# A helical minibinder against the C2 domain of synaptotagmin-like protein 5

The target is the C2 domain of rat synaptotagmin-like protein 5, and the binder is a helical protein of 75 residues.

Target sequence: VTGEILLHISYCYKTGGLYIFVKNCRNLAIGDEKKQRTDAYVKSYLLPDKTRNNKRKTKIRTGTNPEFNETLKYTISHTQLETRTLQLSVWHYDRFGRNSFLGEVEIAFDSWNFENPCDEWF

Starting binder sequence: SLILEIIKYLIKVPAKSKKEYLEIHDNISDMAEENKDLSEEEKILYYSLARFILINADNSSEIIKYLKELYKKLA

Predicted starting complex, target first:
């Protein structure tokens, strides 16, 4: 597992909107050794819910330092959010469904300070 | 045709773990959901394959047996 992911996480108390802005990754491993390329996407869950309805995905971007600039959104009360852990995993896309794992981060929200959101590398 | 390629590849290179089969089932389900060009019969085939893999994710030999039988019927 290599590489880092740049995120901006914010929450709107009025609407219950959790916004995960996935900016870019850097130093990802090569996913396709024959072509020496990576076609990356980011997949998210708000754990412990691993059902397909709780899954979000970015579009696919080529490169080991891809730029996504996509927002993944959940609607959830602040009280419920404090019991959840954000799991973001980075994958190399394969057209036959044998996607390759490139890395993962977990962010527990059980004391997360939403008042000063900023870009953070993970 | 893509579903036949997927079946053939999984026979040739089976998944190495339950976790990997669970990911494959999830990815095949995404393919069925996201591909606008699939007929209803094709979607049913994708979802049936994904469901079989999900249910039998801890039994690679059962999955391989199913894939071989399915490939014979479709090819």

The target's site combines a basic patch, including Arg52, Lys55 and Lys57, with a loop carrying Arg95, Phe96, Gly97 and Arg98. The binder's helix 2 faces the patch, while helix 1 and the connecting loop meet the target's loop. Every structure and outcome here is computed, and none is a laboratory measurement. Each variant is built on the incumbent, the best design so far, and compared with it.

## The edges of the site

The first variant swaps valine 13 to aspartate and glutamate 34 to aspartate. Relative to the starting design, its predicted interaction with the target is stronger. Asp13 keeps the backbone hydrogen bond to the target's Arg98 and adds a salt bridge, although the binder's Leu10 loosens against that arginine. Asp34 still pairs with the target's Lys57. Either swap could be responsible, and both enter the incumbent.

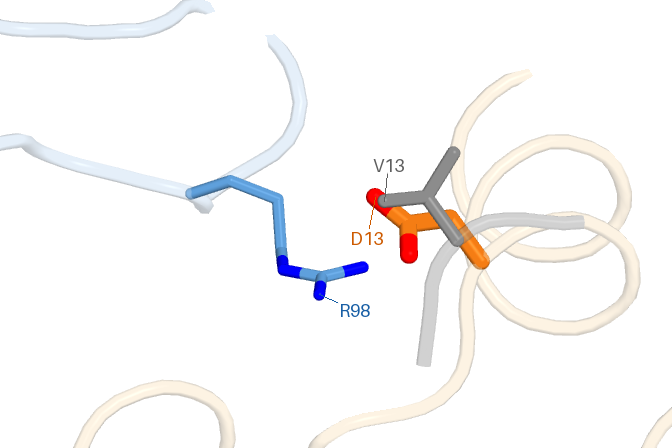
Valine 13 to aspartate beside Arg98, with the old side chain gray, the new one orange and the target blue. In every panel, a dashed line is a polar contact in that particular model; the text goes by what most predictions agree on, which may be fewer bonds.

Changing glutamate 5 to aspartate and alanine 15 to glutamate looks like a large step backward in the prediction. Glu5 in helix 1 had rested against the target's Phe96, while Ala15 in the loop only grazed Arg98. Aspartate may be too short to reach Phe96, but the variant has no reliable placement in which to check this.

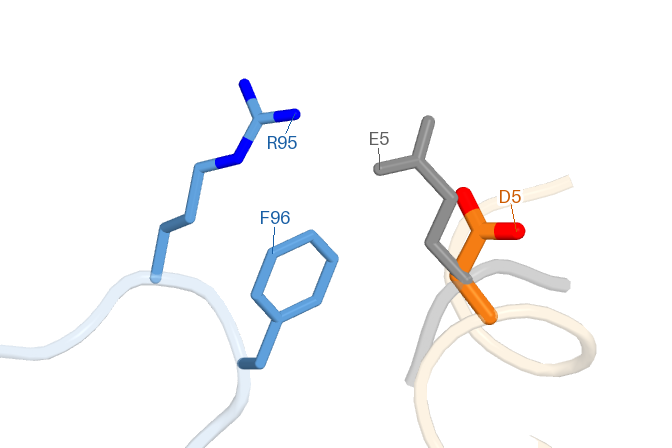
Glutamate 5 to aspartate, with the target's Arg95 and Phe96.

If the binder takes on glutamate 5 to arginine and glutamate 20 to phenylalanine, its engagement is expected to be badly impaired. The contact of Glu5 with the target's Phe96 and the salt bridge from Glu20 to Arg98 both disappear. The binder settles differently, with neither new residue holding steadily to the target. Making it more positive plausibly suits this basic site poorly.

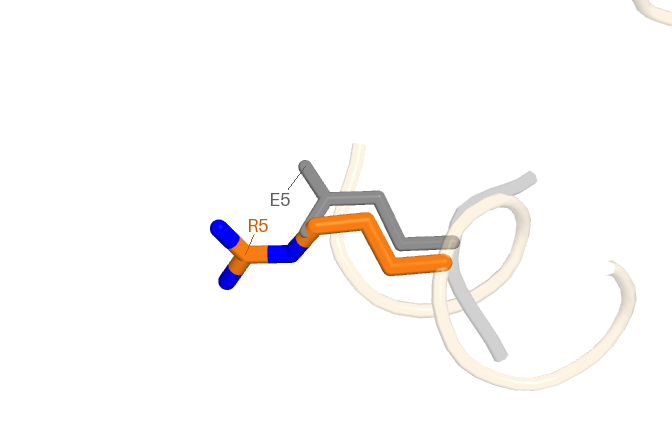
Glutamate 5 to arginine, with the old binder laid onto the new pose and no target residue near enough to draw.

## The basic patch and the surroundings of Phe96

Swapping aspartate 30 to threonine and glutamate 33 to arginine makes the predicted interaction far weaker. In helix 2, Asp30 had bridged the target's Arg52, Lys55 and Lys57, and Glu33 had also paired with Arg52. The variant's position is uncertain, perhaps because it removes two negative charges and brings a positive one to the patch.

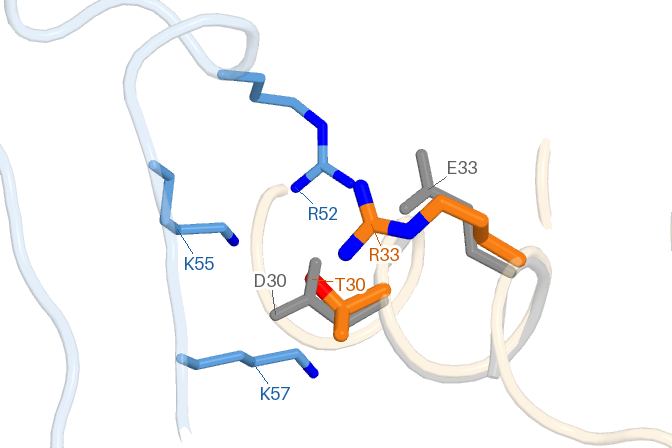
Aspartate 30 to threonine and glutamate 33 to arginine, laid onto the earlier pose beside the target's Arg52, Lys55 and Lys57.

The variant with leucine 2 to glutamine and methionine 31 to alanine is modelled as a major setback. Both original side chains lay against the target's Phe96. Gln2 instead hydrogen-bonds to the backbone of Arg95, and Ala31 makes no lasting contact. The binder's Leu10 regains Arg98, but this seems not to repay the lost nonpolar cover on the ring.

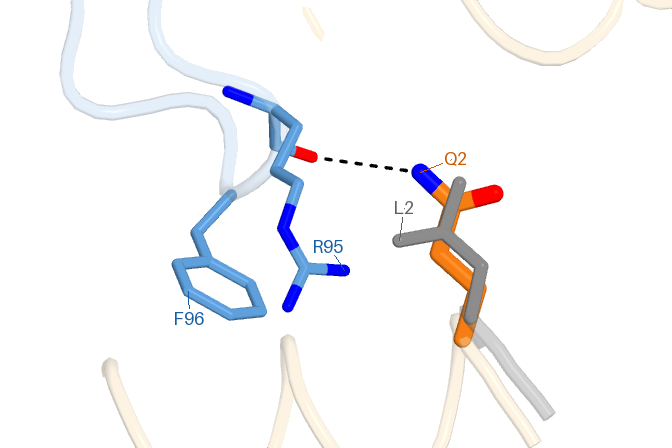
Leucine 2 to glutamine, with the target's Arg95 and Phe96.

With leucine 10 to histidine and aspartate 30 to glutamate, computed engagement suffers heavily. His10 hydrogen-bonds to the backbone of the target's Phe96 and leans on Arg98. Glu30 keeps Lys55 and Lys57 but misses Arg52. The binder's Leu2 and Glu5 also leave Phe96, and Glu20 loses Arg98. The longer acid may shift the binder, though histidine could share the blame.

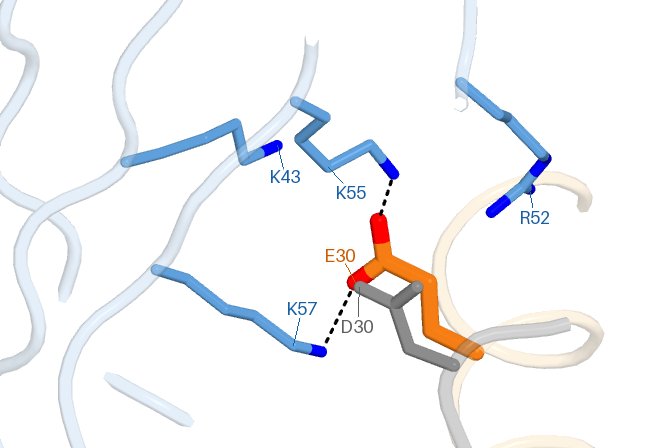
Aspartate 30 to glutamate, with the target's Lys43, Arg52, Lys55 and Lys57.

Against the incumbent, tyrosine 9 to tryptophan plus aspartate 30 to isoleucine gives much weaker predicted binding. Tyr9 in helix 1 had lain on the target's Phe96. Tryptophan is bulkier, and isoleucine cannot form salt bridges, but no dependable arrangement emerges to separate their effects.

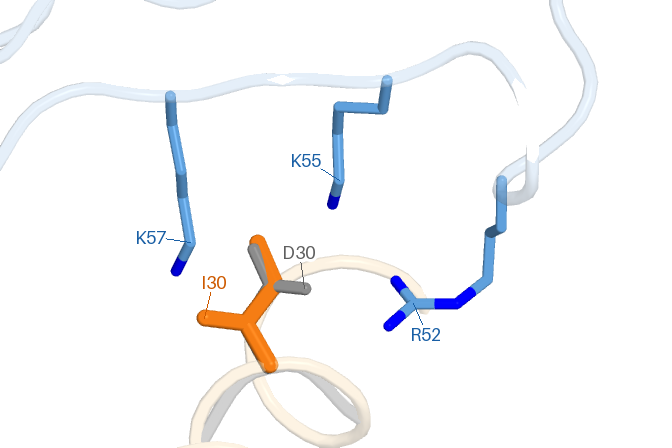
Aspartate 30 to isoleucine, laid onto the earlier pose beside the target's Arg52, Lys55 and Lys57.

Aspartate 30 to methionine, made alone, looks like a severe loss in the model. The binder no longer docks convincingly. Methionine is flexible but uncharged, which suggests that the target's Arg52, Lys55 and Lys57 need a carboxylate here.

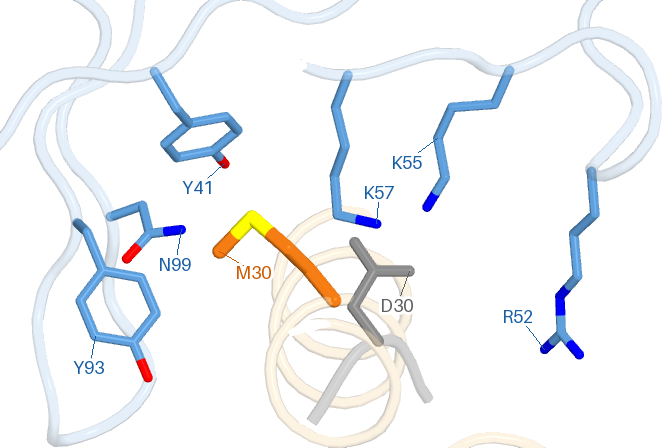
Aspartate 30 to methionine, with target residues including Arg52, Lys55 and Lys57.

If methionine 31 changes to phenylalanine, engagement is predicted to fall sharply. Met31 reached from helix 2 to the target's Phe96, whereas Phe31 finds no stable contact. The binder's Lys16 also comes near the like-charged Arg98. With alanine likewise out of contact, the position appears to need both reach and flexibility.

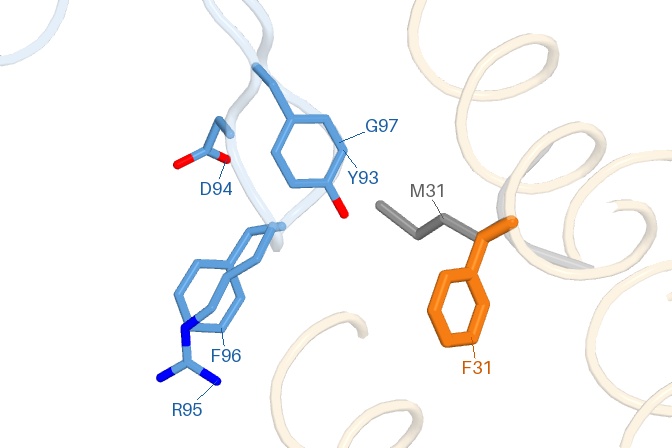
Methionine 31 to phenylalanine, with the target's loop from Tyr93 to Gly97.

## The binder's loop and its flanking helices

Swapping aspartate 13 to proline and aspartate 26 to lysine leaves the computed interaction far weaker. Asp13 had held the target's Arg98, and Asp26 had formed salt bridges with Arg52 and Lys55. The new complex is poorly defined. Lysine probably meets repulsion at the patch, and proline may also constrain the binder's loop.

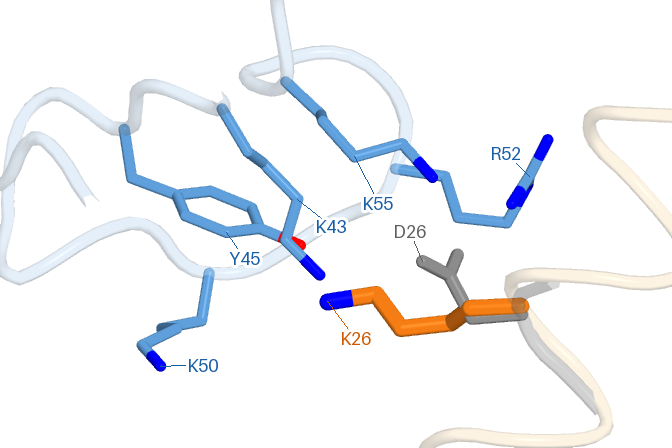
Aspartate 26 to lysine, laid onto the earlier pose beside target residues including Lys43, Arg52 and Lys55.

Glutamate 5 to phenylalanine is a large step backward by prediction. Although the target's Phe96 might seem a natural partner for another ring, the model cannot place this binder with confidence. Glutamate may fit because its methylene groups can touch Phe96 while its charge complements nearby Arg95.

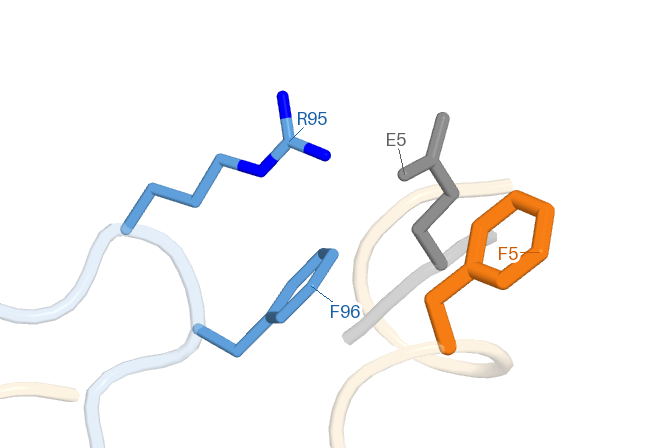
Glutamate 5 to phenylalanine, with the target's Arg95 and Phe96.

Should the binder take on alanine 15 to tryptophan, its engagement is expected to be greatly impaired. No trustworthy docking results. Ala15 only brushed the target's Arg98, so lost contacts do not explain this; the loop may simply lack room.

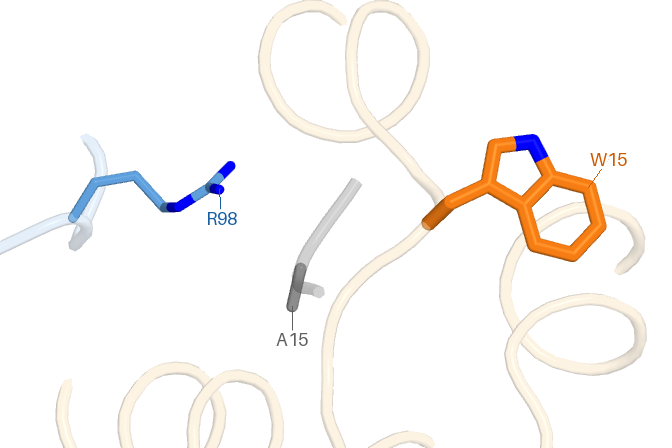
Alanine 15 to tryptophan, laid onto the earlier pose beside the target's Arg98.

Relative to the incumbent, leucine 10 to tyrosine strengthens the predicted interaction. Leu10 scarcely reached the target's Arg98, but Tyr10 lies against both Arg98 and Phe96 and hydrogen-bonds to the Phe96 backbone. The binder's Tyr9 and the backbone of Pro14 gain hydrogen bonds to Arg98, while Ile24 loses touch with it. A large ring with a polar tip seems well matched to this mixed surface. The swap joins the incumbent.

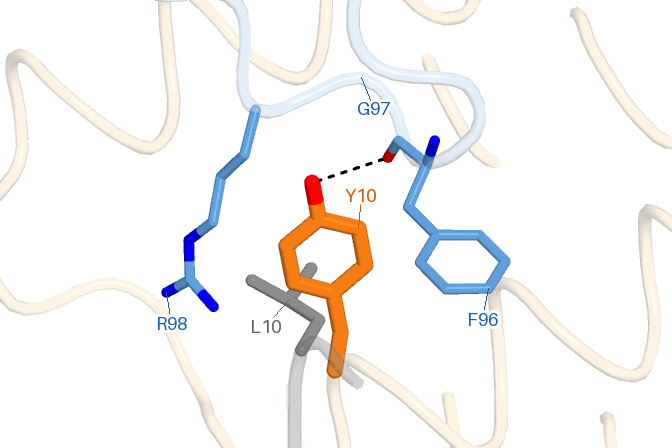
Leucine 10 to tyrosine, with the target's Phe96, Gly97 and Arg98.

The variant with aspartate 13 to arginine and glutamate 33 to serine looks like a wash in the model. Arg13 retains the backbone hydrogen bond to the target's Arg98 without the salt bridge, and Ser33 gives up the salt bridge to Arg52. Both charge pairs therefore appear dispensable in this background. The incumbent stays.

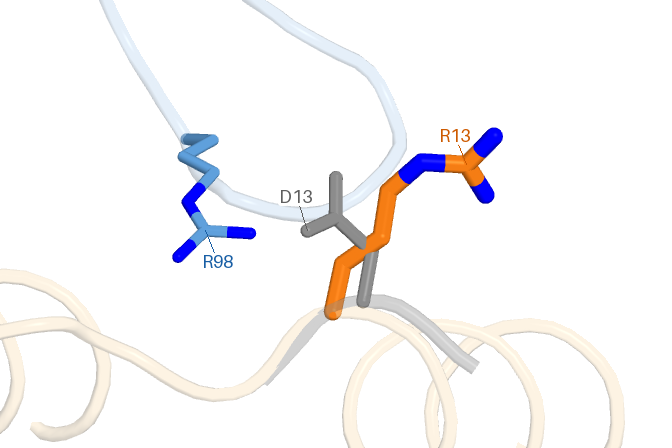
Aspartate 13 to arginine, beside the target's Arg98.

## The two helices across the site

If aspartate 30 becomes tyrosine, predicted engagement is severely impaired. Asp30 had paired with the target's Arg52 and Lys55 and lain against Lys57, and the variant has no settled binding mode. Aromatic rings can associate with cations, but here one apparently cannot replace a compact negative charge.

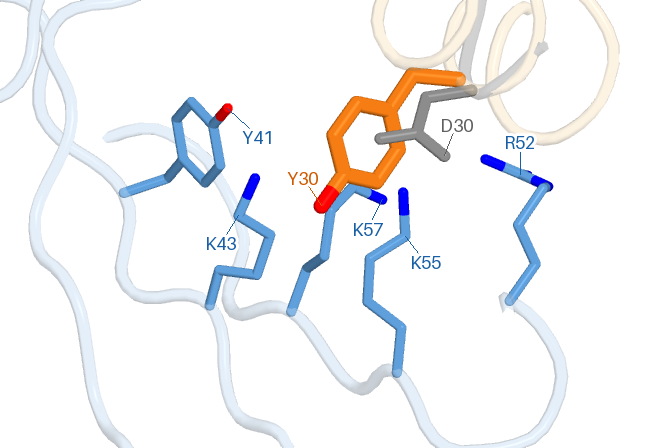
Aspartate 30 to tyrosine, laid onto the earlier pose beside target residues including Arg52, Lys55 and Lys57.

Together, tyrosine 9 to glutamine and asparagine 27 to lysine make the modelled interaction much weaker. Gln9 only skims the target's Phe96 and Gly97, losing tyrosine's hold on Arg98. Lys27 keeps asparagine's hydrogen bonds to Gly97 and Asn99 and adds contacts with Tyr93 and Asp94. However, the binder's Met31 leaves Phe96, Tyr10 loses its bond to that residue's backbone, and Glu5 loses its salt bridge to Arg95. The new contacts seem not to offset a looser grip around Phe96.

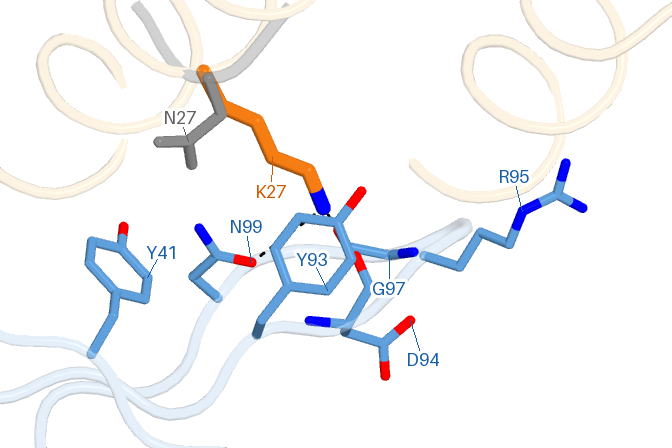
Asparagine 27 to lysine, with target residues including Tyr93, Asp94, Gly97 and Asn99.

Leucine 2 to histidine with serine 29 to alanine looks like an improvement in the prediction. His2 preserves contact with the target's Phe96, lies along Arg95, and hydrogen-bonds to both its backbone and its side chain. Ala29 touches Arg52 less than serine did. Unlike glutamine earlier, histidine adds polar bonds without leaving Phe96, though helix-favoring alanine could also contribute. Both swaps are carried forward.

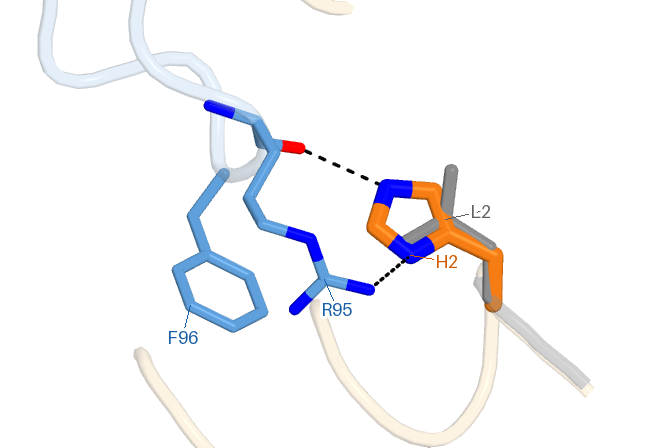
Leucine 2 to histidine, with the target's Arg95 and Phe96.

With tyrosine 10 to valine and aspartate 30 to leucine, engagement is expected to deteriorate greatly. The binder's placement becomes uncertain. Valine lacks the reach and hydroxyl that Tyr10 offered the target's Phe96 and Arg98, and leucine cannot pair with the basic patch, so either loss could matter.

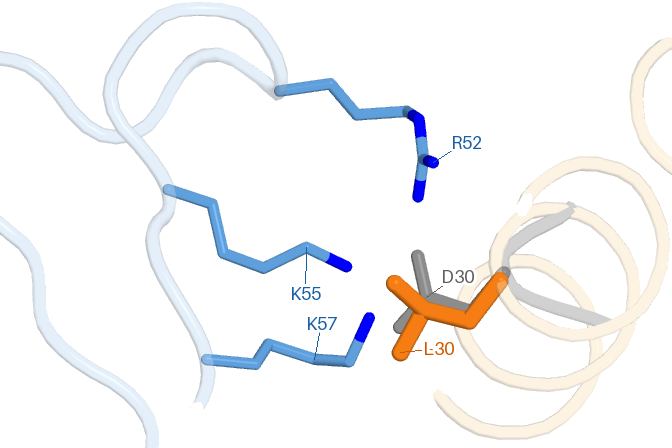
Aspartate 30 to leucine, laid onto the earlier pose beside the target's Arg52, Lys55 and Lys57.

## The interface as a whole

The best design overall carries His2, Tyr10, Asp13, Ala29 and Asp34. Its interface is modelled with confidence, and it is predicted to bind far better than the starting design.

Final binder sequence: SHILEIIKYYIKDPAKSKKEYLEIHDNIADMAEDNKDLSEEEKILYYSLARFILINADNSSEIIKYLKELYKKLA

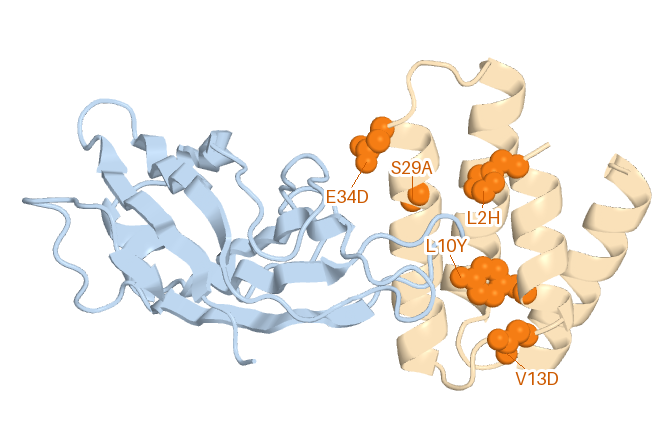
The final complex, with the target pale blue, the binder pale orange and the changed side chains as orange spheres.

At the target's basic patch, the predictions favor acidic residues along helix 2. Aspartate at binder position 30 has the strongest support, since every variant replacing it fares far worse, even one with glutamate. Asp26 and Asp34 flank it, while the charge at position 33 seems optional.

Around the target's Phe96 and Arg98, they favor a close-fitting collar of binder side chains: Ile6, flexible Met31, and tyrosines at 9 and 10 that combine nonpolar contact with hydrogen bonds. His2 and Glu5 complement Arg95, Asn27 bonds to the Gly97 backbone, and Glu20 pairs with Arg98. Position 13 reaches Arg98 through its backbone and tolerates either charge.

The predictions argue against uncharged residues at binder position 30, large rings at 5, 15 or 31, and swaps that uncover the target's Phe96. Positive charges at 5, 26 or 27 are also suspect, although each is tested only alongside another swap.